How can an antibody grip a surface where exposed hydrophobic side chains lie among charges and loop backbone that water already satisfies? That is the problem posed by this FimD/PapC C-terminal domain-containing protein from Enterobacterales.

Target: MPDNAEAVQSTQYATLTEGAIGYRKFNVIEGQKILATITLADNSYPPFGASVTNKSNKEVGIVSDKGFVYLAGINPLESLDVLWGDDTRCHIQLPEKIDGTMANVMLLPCK

Starting antibody Fv: VH: EVQLVESGGGLVQPGGSLRLSCAASGYTYDKDSIHWVRQAPGKGLEWIGGILFKILLTIFSPKFKGRFTISADTSKNTAYLQMNSLRAEDTAVYYCARLNLGGTAKYWGQGTLVTVSS VL: DIQMTQSPSSLSASVGDRVTITCRASSSIGDWALHWYQQKPGKAPKLLIYSASKLHSGVPSRFSGSRSGTDFTLTISSLQPEDFATYYCQQYTSRTTFGQGTKVEIK

The two are predicted to dock like this:
């Protein structure tokens, strides 16, 4: 379990909610919310601050230490992009069941 | 033009505390982060930690976690390094640097000297 | 955490020499994660090479970077007087670390 998991979850959730307040308050947190660790093909992690976006280019999470991320507004079977650097990216295919929690952080390979 | 200016360095006694500031100008929202790196006299670069301004998310070297904290005031475009329980080995020039998402530090301040001495 | 072992710690060279400096990562990292800096006395570090081999804007073409396995190399093809400095590698995968530095001195 990554260090500061509780603080990371609170920070990322507050950012997503705060940025949407007054516009889409009732619709901002549609979809599911999970805790996950994103891994790369070589078993390393995306860097601190890497952006996770959906197909509509909406940011659904920001990677923290050792690939840990709070993802919000995601749906089963959805494709996500993880982006960092000038044009370095990889893709996540969400499974049918998405149920990552603090006790059972979901592992998401990014290819 | 991006500029970073450190301030708040000086002489402090062992066991004391000091807060450094890193004022950034020309900074725009682009997911960059501000990091603190120190260099003891005659020694190499040592990373302390960083903060992502957009969401105030921090990351730390395990060596400094607990004694040092990083914060920011986004309205002032300024990051802070709070150093507590200072020791002689904390004597160094303290730099702030702006890192892009790939971890590349294109922009550095000129550094502020912290001397921890009786 | 990933350790970066930089070698040599110092070297002496003459203007015109080819200089190589190596950083070895303790485990495999992507090219995107490795960067090189130059630092002159009393100055902040200056970016030279990013993503292992990409030359930063304004950096002379005599500087280059390459990789073989876990070994990353900075090369100065023909050393100039302004190149006498200390050089650092940096890895940035999750947390960042710097190599110990290589001081390049005039012979």
């Amino acid at each position: 379990m990554p260090d500061n998991a509780e603080a990371v979850q609170s920070t990322q959730y507050a950012t997503l909610t705060e940025g949407a307040i007054g516009y889409r308050k009732f619709n901002v947190i549609e979809g599911q919310k999970i805790l996950a660790t994103i891994t790369l093909a070589d078993n390393s992690y995306p860097p601190f601050g890497a952006s996770v976006t959906n197909k509509s280019n909406k940011e659904v999470g920001i990677v923290s230490d050792k690939g840990f991320v709070y993802l919000a507004g995601i749906n089963p079977l959805e494709s996500l992009d993880v982006l960092w650097g000038d044009d370095t990216r990889c893709h996540i295919q969400l499974p049918e069941k998405i149920d990552g929690t603090m006790a059972n952080v979901m592992l998401l390979p990014c290819k | 033009e991006v500029q970073l200016v450190e301030s708040g360095g000086g002489l402090v006694q062992p066991g004391g505390s000091l807060r450094l500031s890193c004022a950034a100008s020309g900074y725009t929202y682009d997911k960059d982060s501000i990091h603190w790196v120190r260099q003891a006299p005659g020694k190499g670069l040592e990373w302390i930690g960083g903060i992502l301004f957009k969401i105030l998310l921090t990351i730390f070297s395990p060596k400094f976690k607990g004694r040092f904290t990083i914060s920011a005031d986004t309205s002032k475009n300024t990051a802070y390094l709070q150093m507590n329980s200072l020791r002689a080995e904390d004597t160094a020039v303290y730099y702030c640097a702006r890192l892009n998402l790939g971890g590349t530090a294109k922009y550095w301040g000129q550094g502020t000297l912290v001397t921890v001495s009786s | 955490d990933i350790q970066m072992t930089q070698s040599p710690s110092s070297l002496s060279a003459s203007v015109g020499d080819r200089v190589t400096i190596t950083c070895r990562a303790s485990s495999s990292i992507g090219d995107w994660a490795l960067h090189w800096y130059q630092q002159k006395p009393g100055k902040a570090p200056k970016l030279l090479i990013y993503s292992a081999s990409k030359l930063h804007s304004g950096v002379p073409s005599r500087f280059s970077g390459s990789r073989s396995g876990t070994d990353f190399t900075l090369t100065i093809s023909s050393l100039q007087p302004e190149d006498f400095a200390t050089y650092y590698c940096q890895q940035y995968t999750s947390r960042t670390t710097f190599g110990q530095g290589t001081k390049v001195e005039i012979k």

Binder residues are marked HC (heavy chain) or LC (light chain), and unmarked residues are the target's. Numbering is sequential along each chain. All structures are predicted, and each outcome comes from comparing computed interfaces, not from measurement. The parent is the best design so far.

HC L101, in CDR-H3, rests against G49 and W84. Is the HC L101T variant predicted to bind less well than the starting design?

Result: No, better, and it becomes the parent. Threonine keeps the W84 contact and hydrogen-bonds to the G85 backbone, so its hydroxyl probably explains the gain.

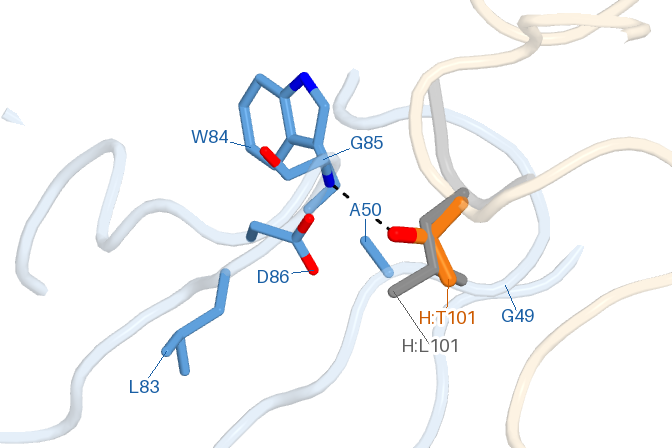
HC L101T near W84 and G85, with the old side chain gray, the new orange and target residues blue. Each close-up shows one of several predicted models, with close polar atoms joined by dashes; the text goes by what most predictions agree on, which may be fewer bonds.

HC L57, in CDR-H2, touches F48 and S64, while HC T101 meets W84 and G85. If we make HC L57N/T101W, do we lose predicted affinity?

Result: Yes, it falls. Asparagine bonds to S64 but leaves F48, tryptophan spreads over S51 and L83 through D86, and the binder shifts. Lost hydrophobic packing or excess bulk could be responsible.

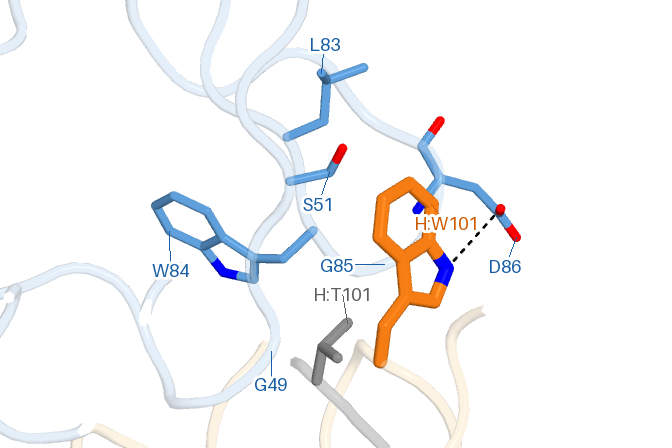
HC T101W beside S51, W84 and D86.

HC I59 lies against F48 and D65; LC S94, in CDR-L3, hydrogen-bonds to D65 and the K66 backbone. Is HC I59V/LC S94P a worse predicted binder than the parent?

Result: Yes, worse. Valine keeps both partners, but proline, which cannot donate hydrogen bonds, merely leans on K66 and is the likelier cause.

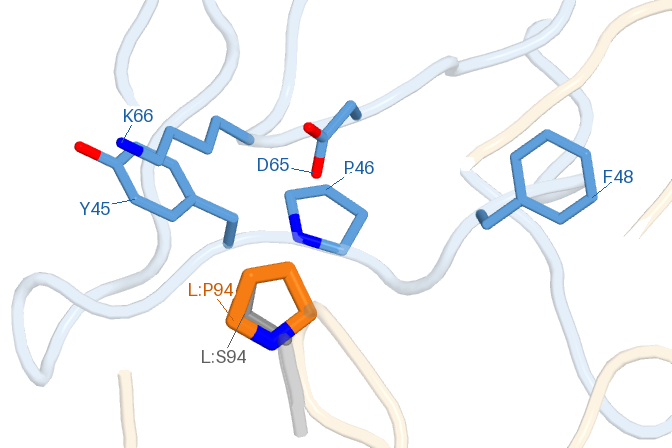
LC S94P beside D65 and K66.

HC K31 grazes S51 and E59, and HC G102 grazes W84 and G85. HC L57 meets F48 and S64, and LC S94 bonds to D65 and K66. Is HC K31R/L57A/G102R with LC S94N expected to make the binder stickier?

Result: No, likely unchanged, so the parent stays. The arginines form salt bridges with E59 and D86, and asparagine bonds to the backbone of P46, S64 and K66. These additions may offset the smaller alanine, which keeps F48 but loses S64.

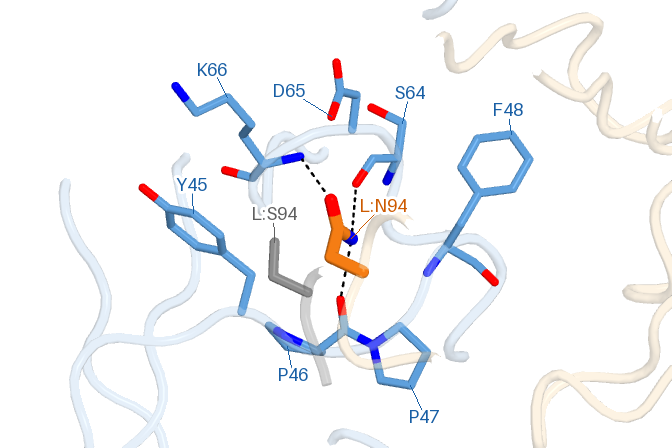
LC S94N among P46, S64 and K66.

HC K54 pairs with E59 and touches I62, HC G102 skims W84 and G85, and HC F53 and HC L99 have no lasting partner. Up, down or flat: predicted binding after HC F53P/K54R/L99M/G102S?

Result: Up, and all four mutations carry forward. Arginine preserves lysine's contacts, serine bonds to the G85 backbone, and proline and methionine stay off the target. The new bond or altered loop shape may help, but neither is tested alone.

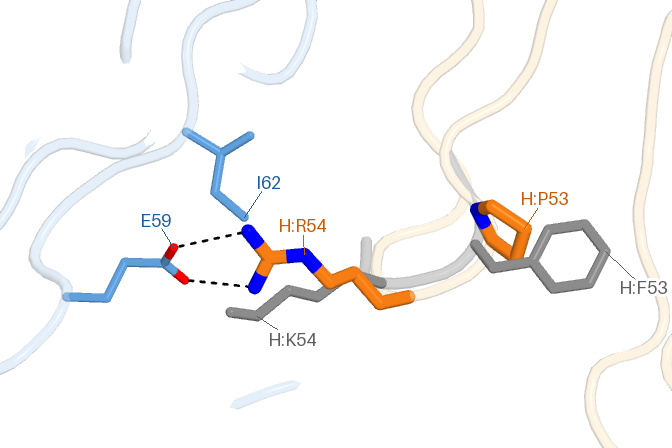
HC F53P/K54R with E59 and I62.

HC I59 contacts F48 and D65, while LC Y92 rests on P47 and bonds to the F48 backbone. How does HC I59L/LC Y92I alter the modelled interaction?

Result: It is enhanced, and both mutations join the parent. Leucine keeps the same partners, while isoleucine loses the bond and only brushes P47. The benefit may be indirect: HC I55 now reaches T11 and T15, and HC T101 trades W84 packing for a backbone-to-backbone bond with G85.

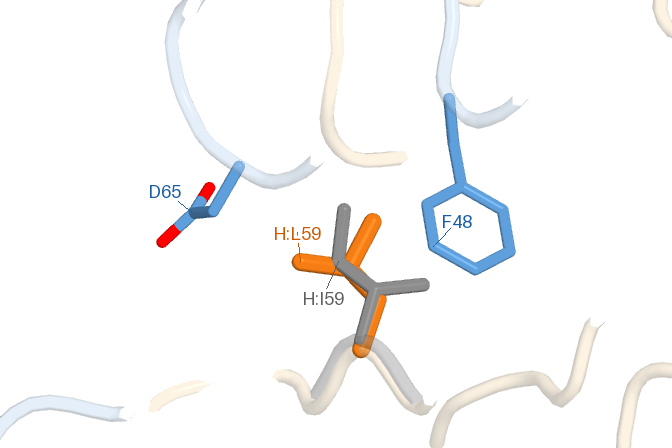
HC I59L beside F48 and D65.

HC R54 pairs with E59, HC I55 covers T11, T15 and I62, HC T101 bonds to G85, and LC S28 skims D42 and S44. Is HC R54T/I55N/T101L with LC S28N predicted to bind less well than the parent?

Result: Yes, far less well. Threonine leaves E59, HC N55 scarcely reaches I62, and leucine holds G85 only through its backbone. These losses probably add up, even though HC K31 picks up E59.

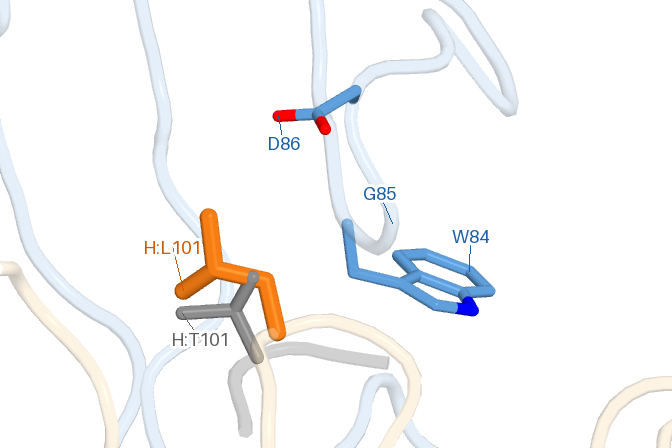
HC T101L near W84, G85 and D86.

HC R54 engages E59 and I62. HC I51 and HC T58 lie at the fringe of F48, and LC G30 at that of D42. If we make HC I51L/R54Q/T58A with LC G30Y, do we lose predicted affinity?

Result: Yes, it falls sharply. The binder moves, with leucine reaching V8, alanine the E6 backbone, and tyrosine L40 and D42. Neutral glutamine keeps I62 but loses the salt bridge, plausibly part of the cost.

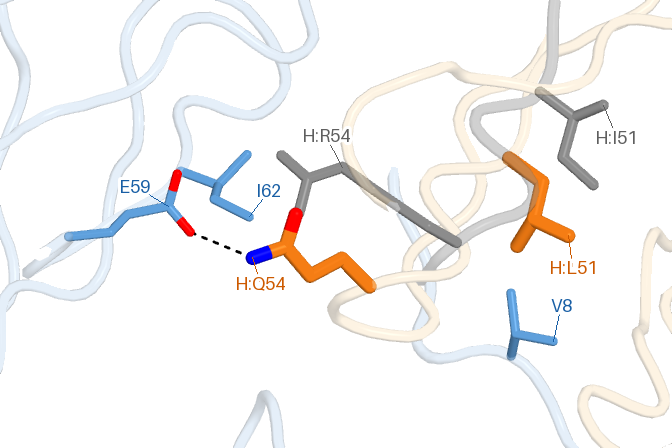
HC I51L/R54Q with V8, E59 and I62.

HC Y29 brushes D86, LC S28 and LC I29 brush D42, and LC S94 bonds to D65 and K66. Is HC Y29R with LC S28Q/I29V/S94A a worse predicted binder than the parent?

Result: Yes, worse. Arginine gains a salt bridge with D86, but glutamine and valine find no stable partner and alanine only touches K66. Losing the serine hydroxyl may outweigh the added charge pair.

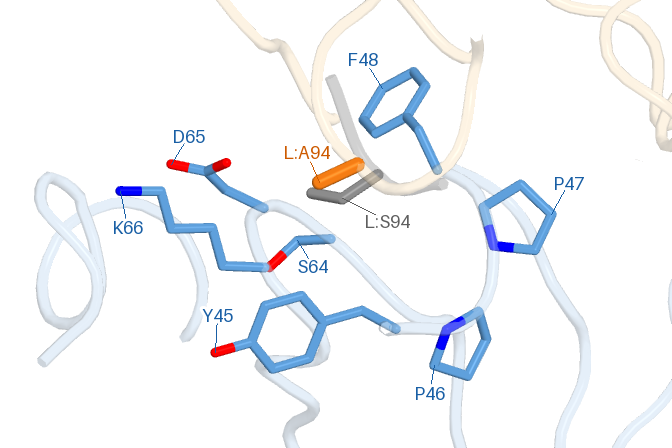
LC S94A near Y45, D65 and K66.

HC L56 makes glancing contact with T11. Is HC L56N expected to make the binder stickier?

Result: No, likely unchanged, and the parent stays. Asparagine has no lasting contact, HC R54 leaves I62, and HC I55 leaves T11 and T15, suggesting that these contacts are dispensable.

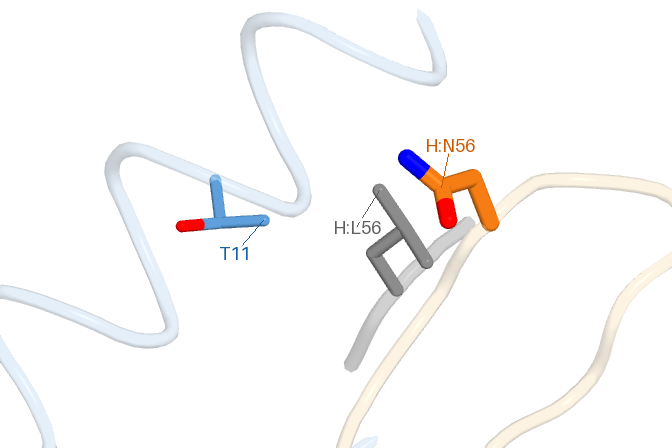
HC L56N near T11.

HC H35 and HC I51 graze F48, LC G30 grazes D42, and LC S94 engages Y45, D65 and K66. Up, down or flat: predicted binding after HC H35F/I51Y with LC G30H/S94I?

Result: Down, steeply. The binder cannot be placed reliably, so contacts offer no explanation.

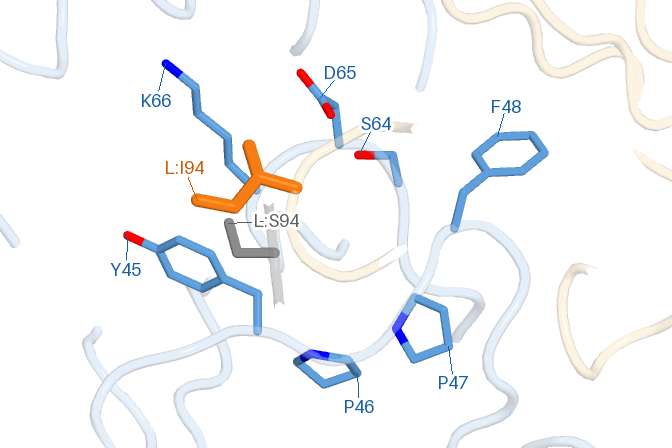
LC S94I with Y45, D65 and K66.

HC S102 now only skims G85, as LC G30 does D42. How does HC S102N/LC G30R alter the modelled interaction?

Result: It is diminished. Asparagine presses on G85, and arginine meets D42 without a salt bridge. The binder shifts, perhaps to accommodate the larger side chains.

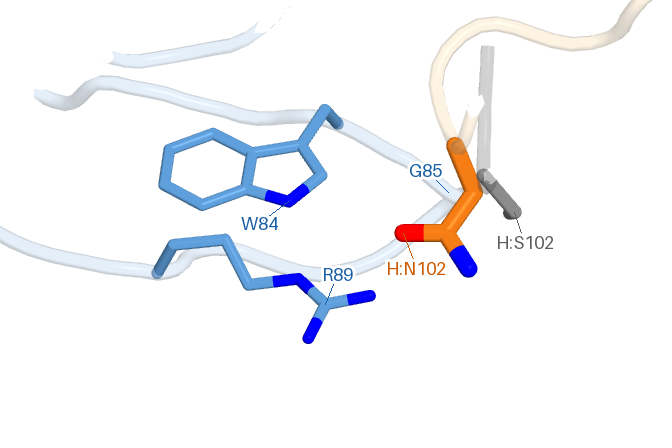
HC S102N near W84, G85 and R89.

HC L57 covers V8, F48 and S64, and HC L59 covers F48 and D65. HC Y29 and HC L56 just reach D86 and T11, respectively. Is HC Y29N/L56S/L57S/L59W predicted to bind less well than the parent?

Result: Yes, much less well. Tryptophan keeps leucine's partners, but HC S57 hardly reaches F48 or S64, and the other two lose touch. Thinner hydrophobic cover around F48 probably contributes.

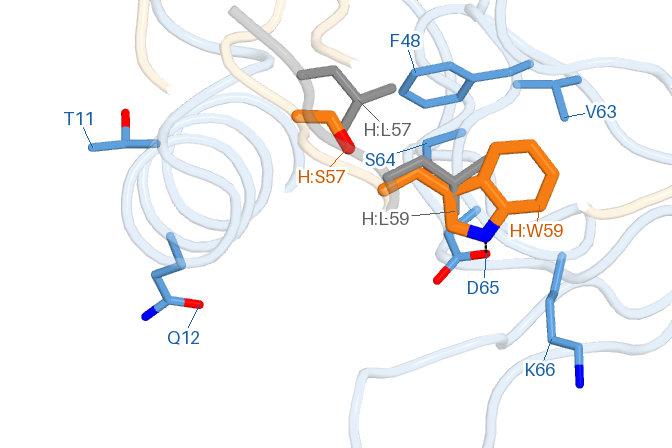
HC L57S/L59W around F48, S64 and D65.

HC L57 sits on V8, F48 and S64. Only faint contacts link HC T58 to N4 and F48, HC S102 to G85, and LC I29 to D42. If we make HC L57I/T58I/S102T with LC I29V, do we lose predicted affinity?

Result: Yes, a great deal. The binder moves, HC I57 meets L16 instead of V8, and HC T101 loses its backbone-to-backbone bond with G85. The reshaped side chains may seat the loops differently, though no single cause stands out.

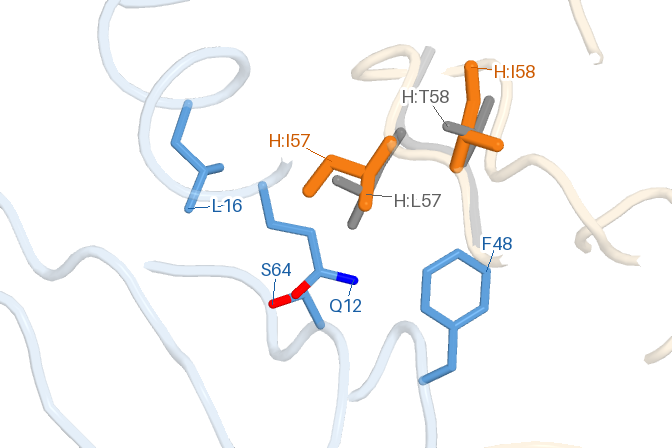
HC L57I/T58I with Q12, L16, F48 and S64.

HC L57 contacts V8, F48 and S64. LC S28 skims S44, LC T93 rests on it, and LC S94 bonds to D65 and K66. Is HC L57F with LC S28N/T93N/S94A a worse predicted binder than the parent?

Result: Yes, far worse. Phenylalanine exchanges V8 for Q9 and Y13, LC N93 loosens from S44, and alanine disengages. A weakened CDR-L3 hold is a likely contributor.

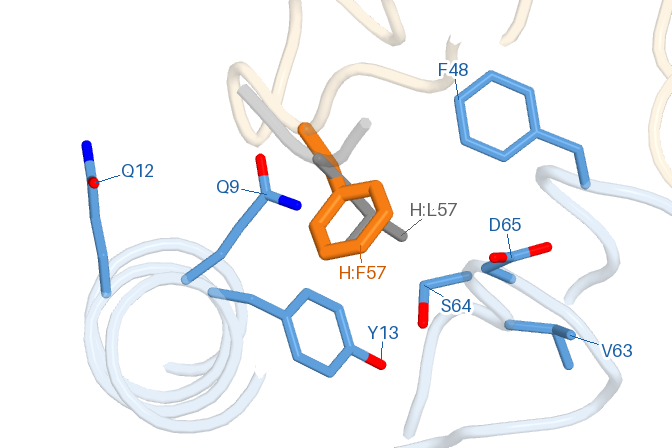
HC L57F among Q9, Y13, F48 and S64.

HC T101 bonds to the G85 backbone through both its side chain and its own backbone. Is HC T101V expected to make the binder stickier?

Result: No, likely less sticky. Valine loses both bonds and merely grazes W84 and G85. Because it is nearly threonine's shape, the loss points to the missing hydroxyl.

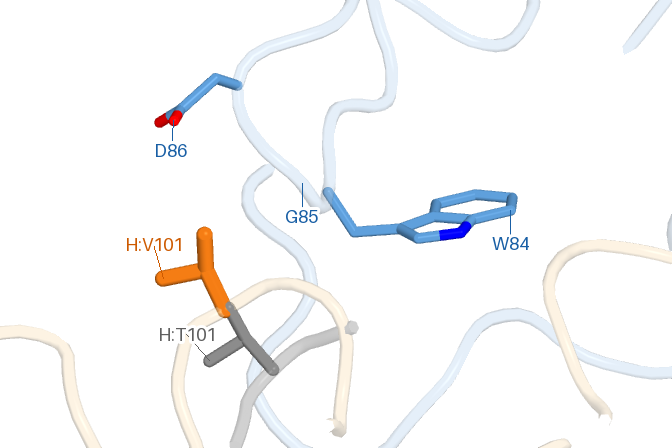
HC T101V beside W84, G85 and D86.

HC Y29, in CDR-H1, lightly touches D86. Up, down or flat: predicted binding after HC Y29F?

Result: Flat, so the parent stays. Phenylalanine has no stable partner, HC K31 pairs with D86, and some packing on V8, T11 and Y45 lapses. This hydroxyl seems to matter little.

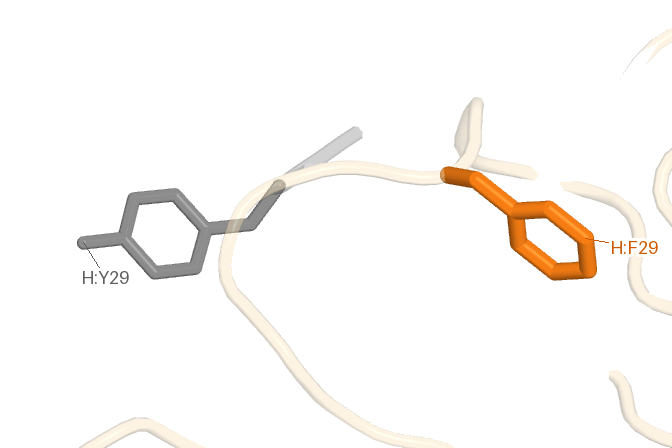
HC Y29F, with no target residue close enough to draw.

The best design carries HC F53P/K54R/I59L/L99M/L101T/G102S and LC Y92I, and is predicted to bind far better than the start.

Final sequence: VH: EVQLVESGGGLVQPGGSLRLSCAASGYTYDKDSIHWVRQAPGKGLEWIGGILPRILLTLFSPKFKGRFTISADTSKNTAYLQMNSLRAEDTAVYYCARMNTSGTAKYWGQGTLVTVSS VL: DIQMTQSPSSLSASVGDRVTITCRASSSIGDWALHWYQQKPGKAPKLLIYSASKLHSGVPSRFSGSRSGTDFTLTISSLQPEDFATYYCQQITSRTTFGQGTKVEIK

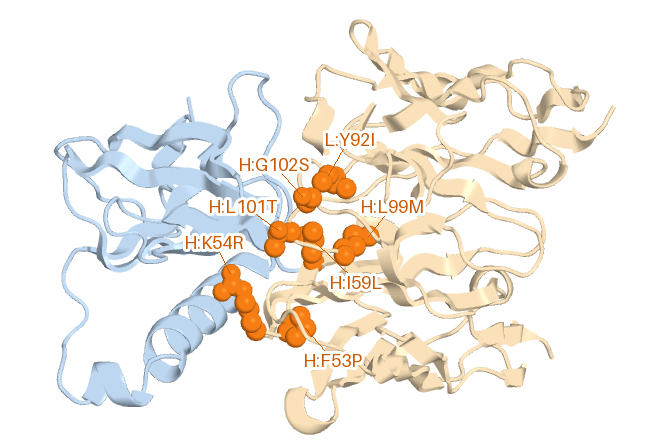
The final complex, with the target pale blue, the binder pale orange and mutated side chains as orange spheres.

The predictions favor a hydrophobic center flanked by small hydrogen-bond donors. Leucines at HC 52, 57 and 59 cover F48, HC I55 meets I62, and LC W32 lies on L40, P47 and W84. Threonine at HC 101, the best-isolated preference, bonds to the G85 backbone, while serine at LC 94 bonds to D65 and K66; asparagine may also serve there. Positive charges at HC 54 and LC 95 complement E59 and D65.

The predictions disfavor replacing HC T101 with a nonpolar residue. On the less certain evidence of combined mutations, they also argue against removing the donor at LC 94, neutralizing HC 54, making HC 55 or 57 polar, or enlarging LC G30.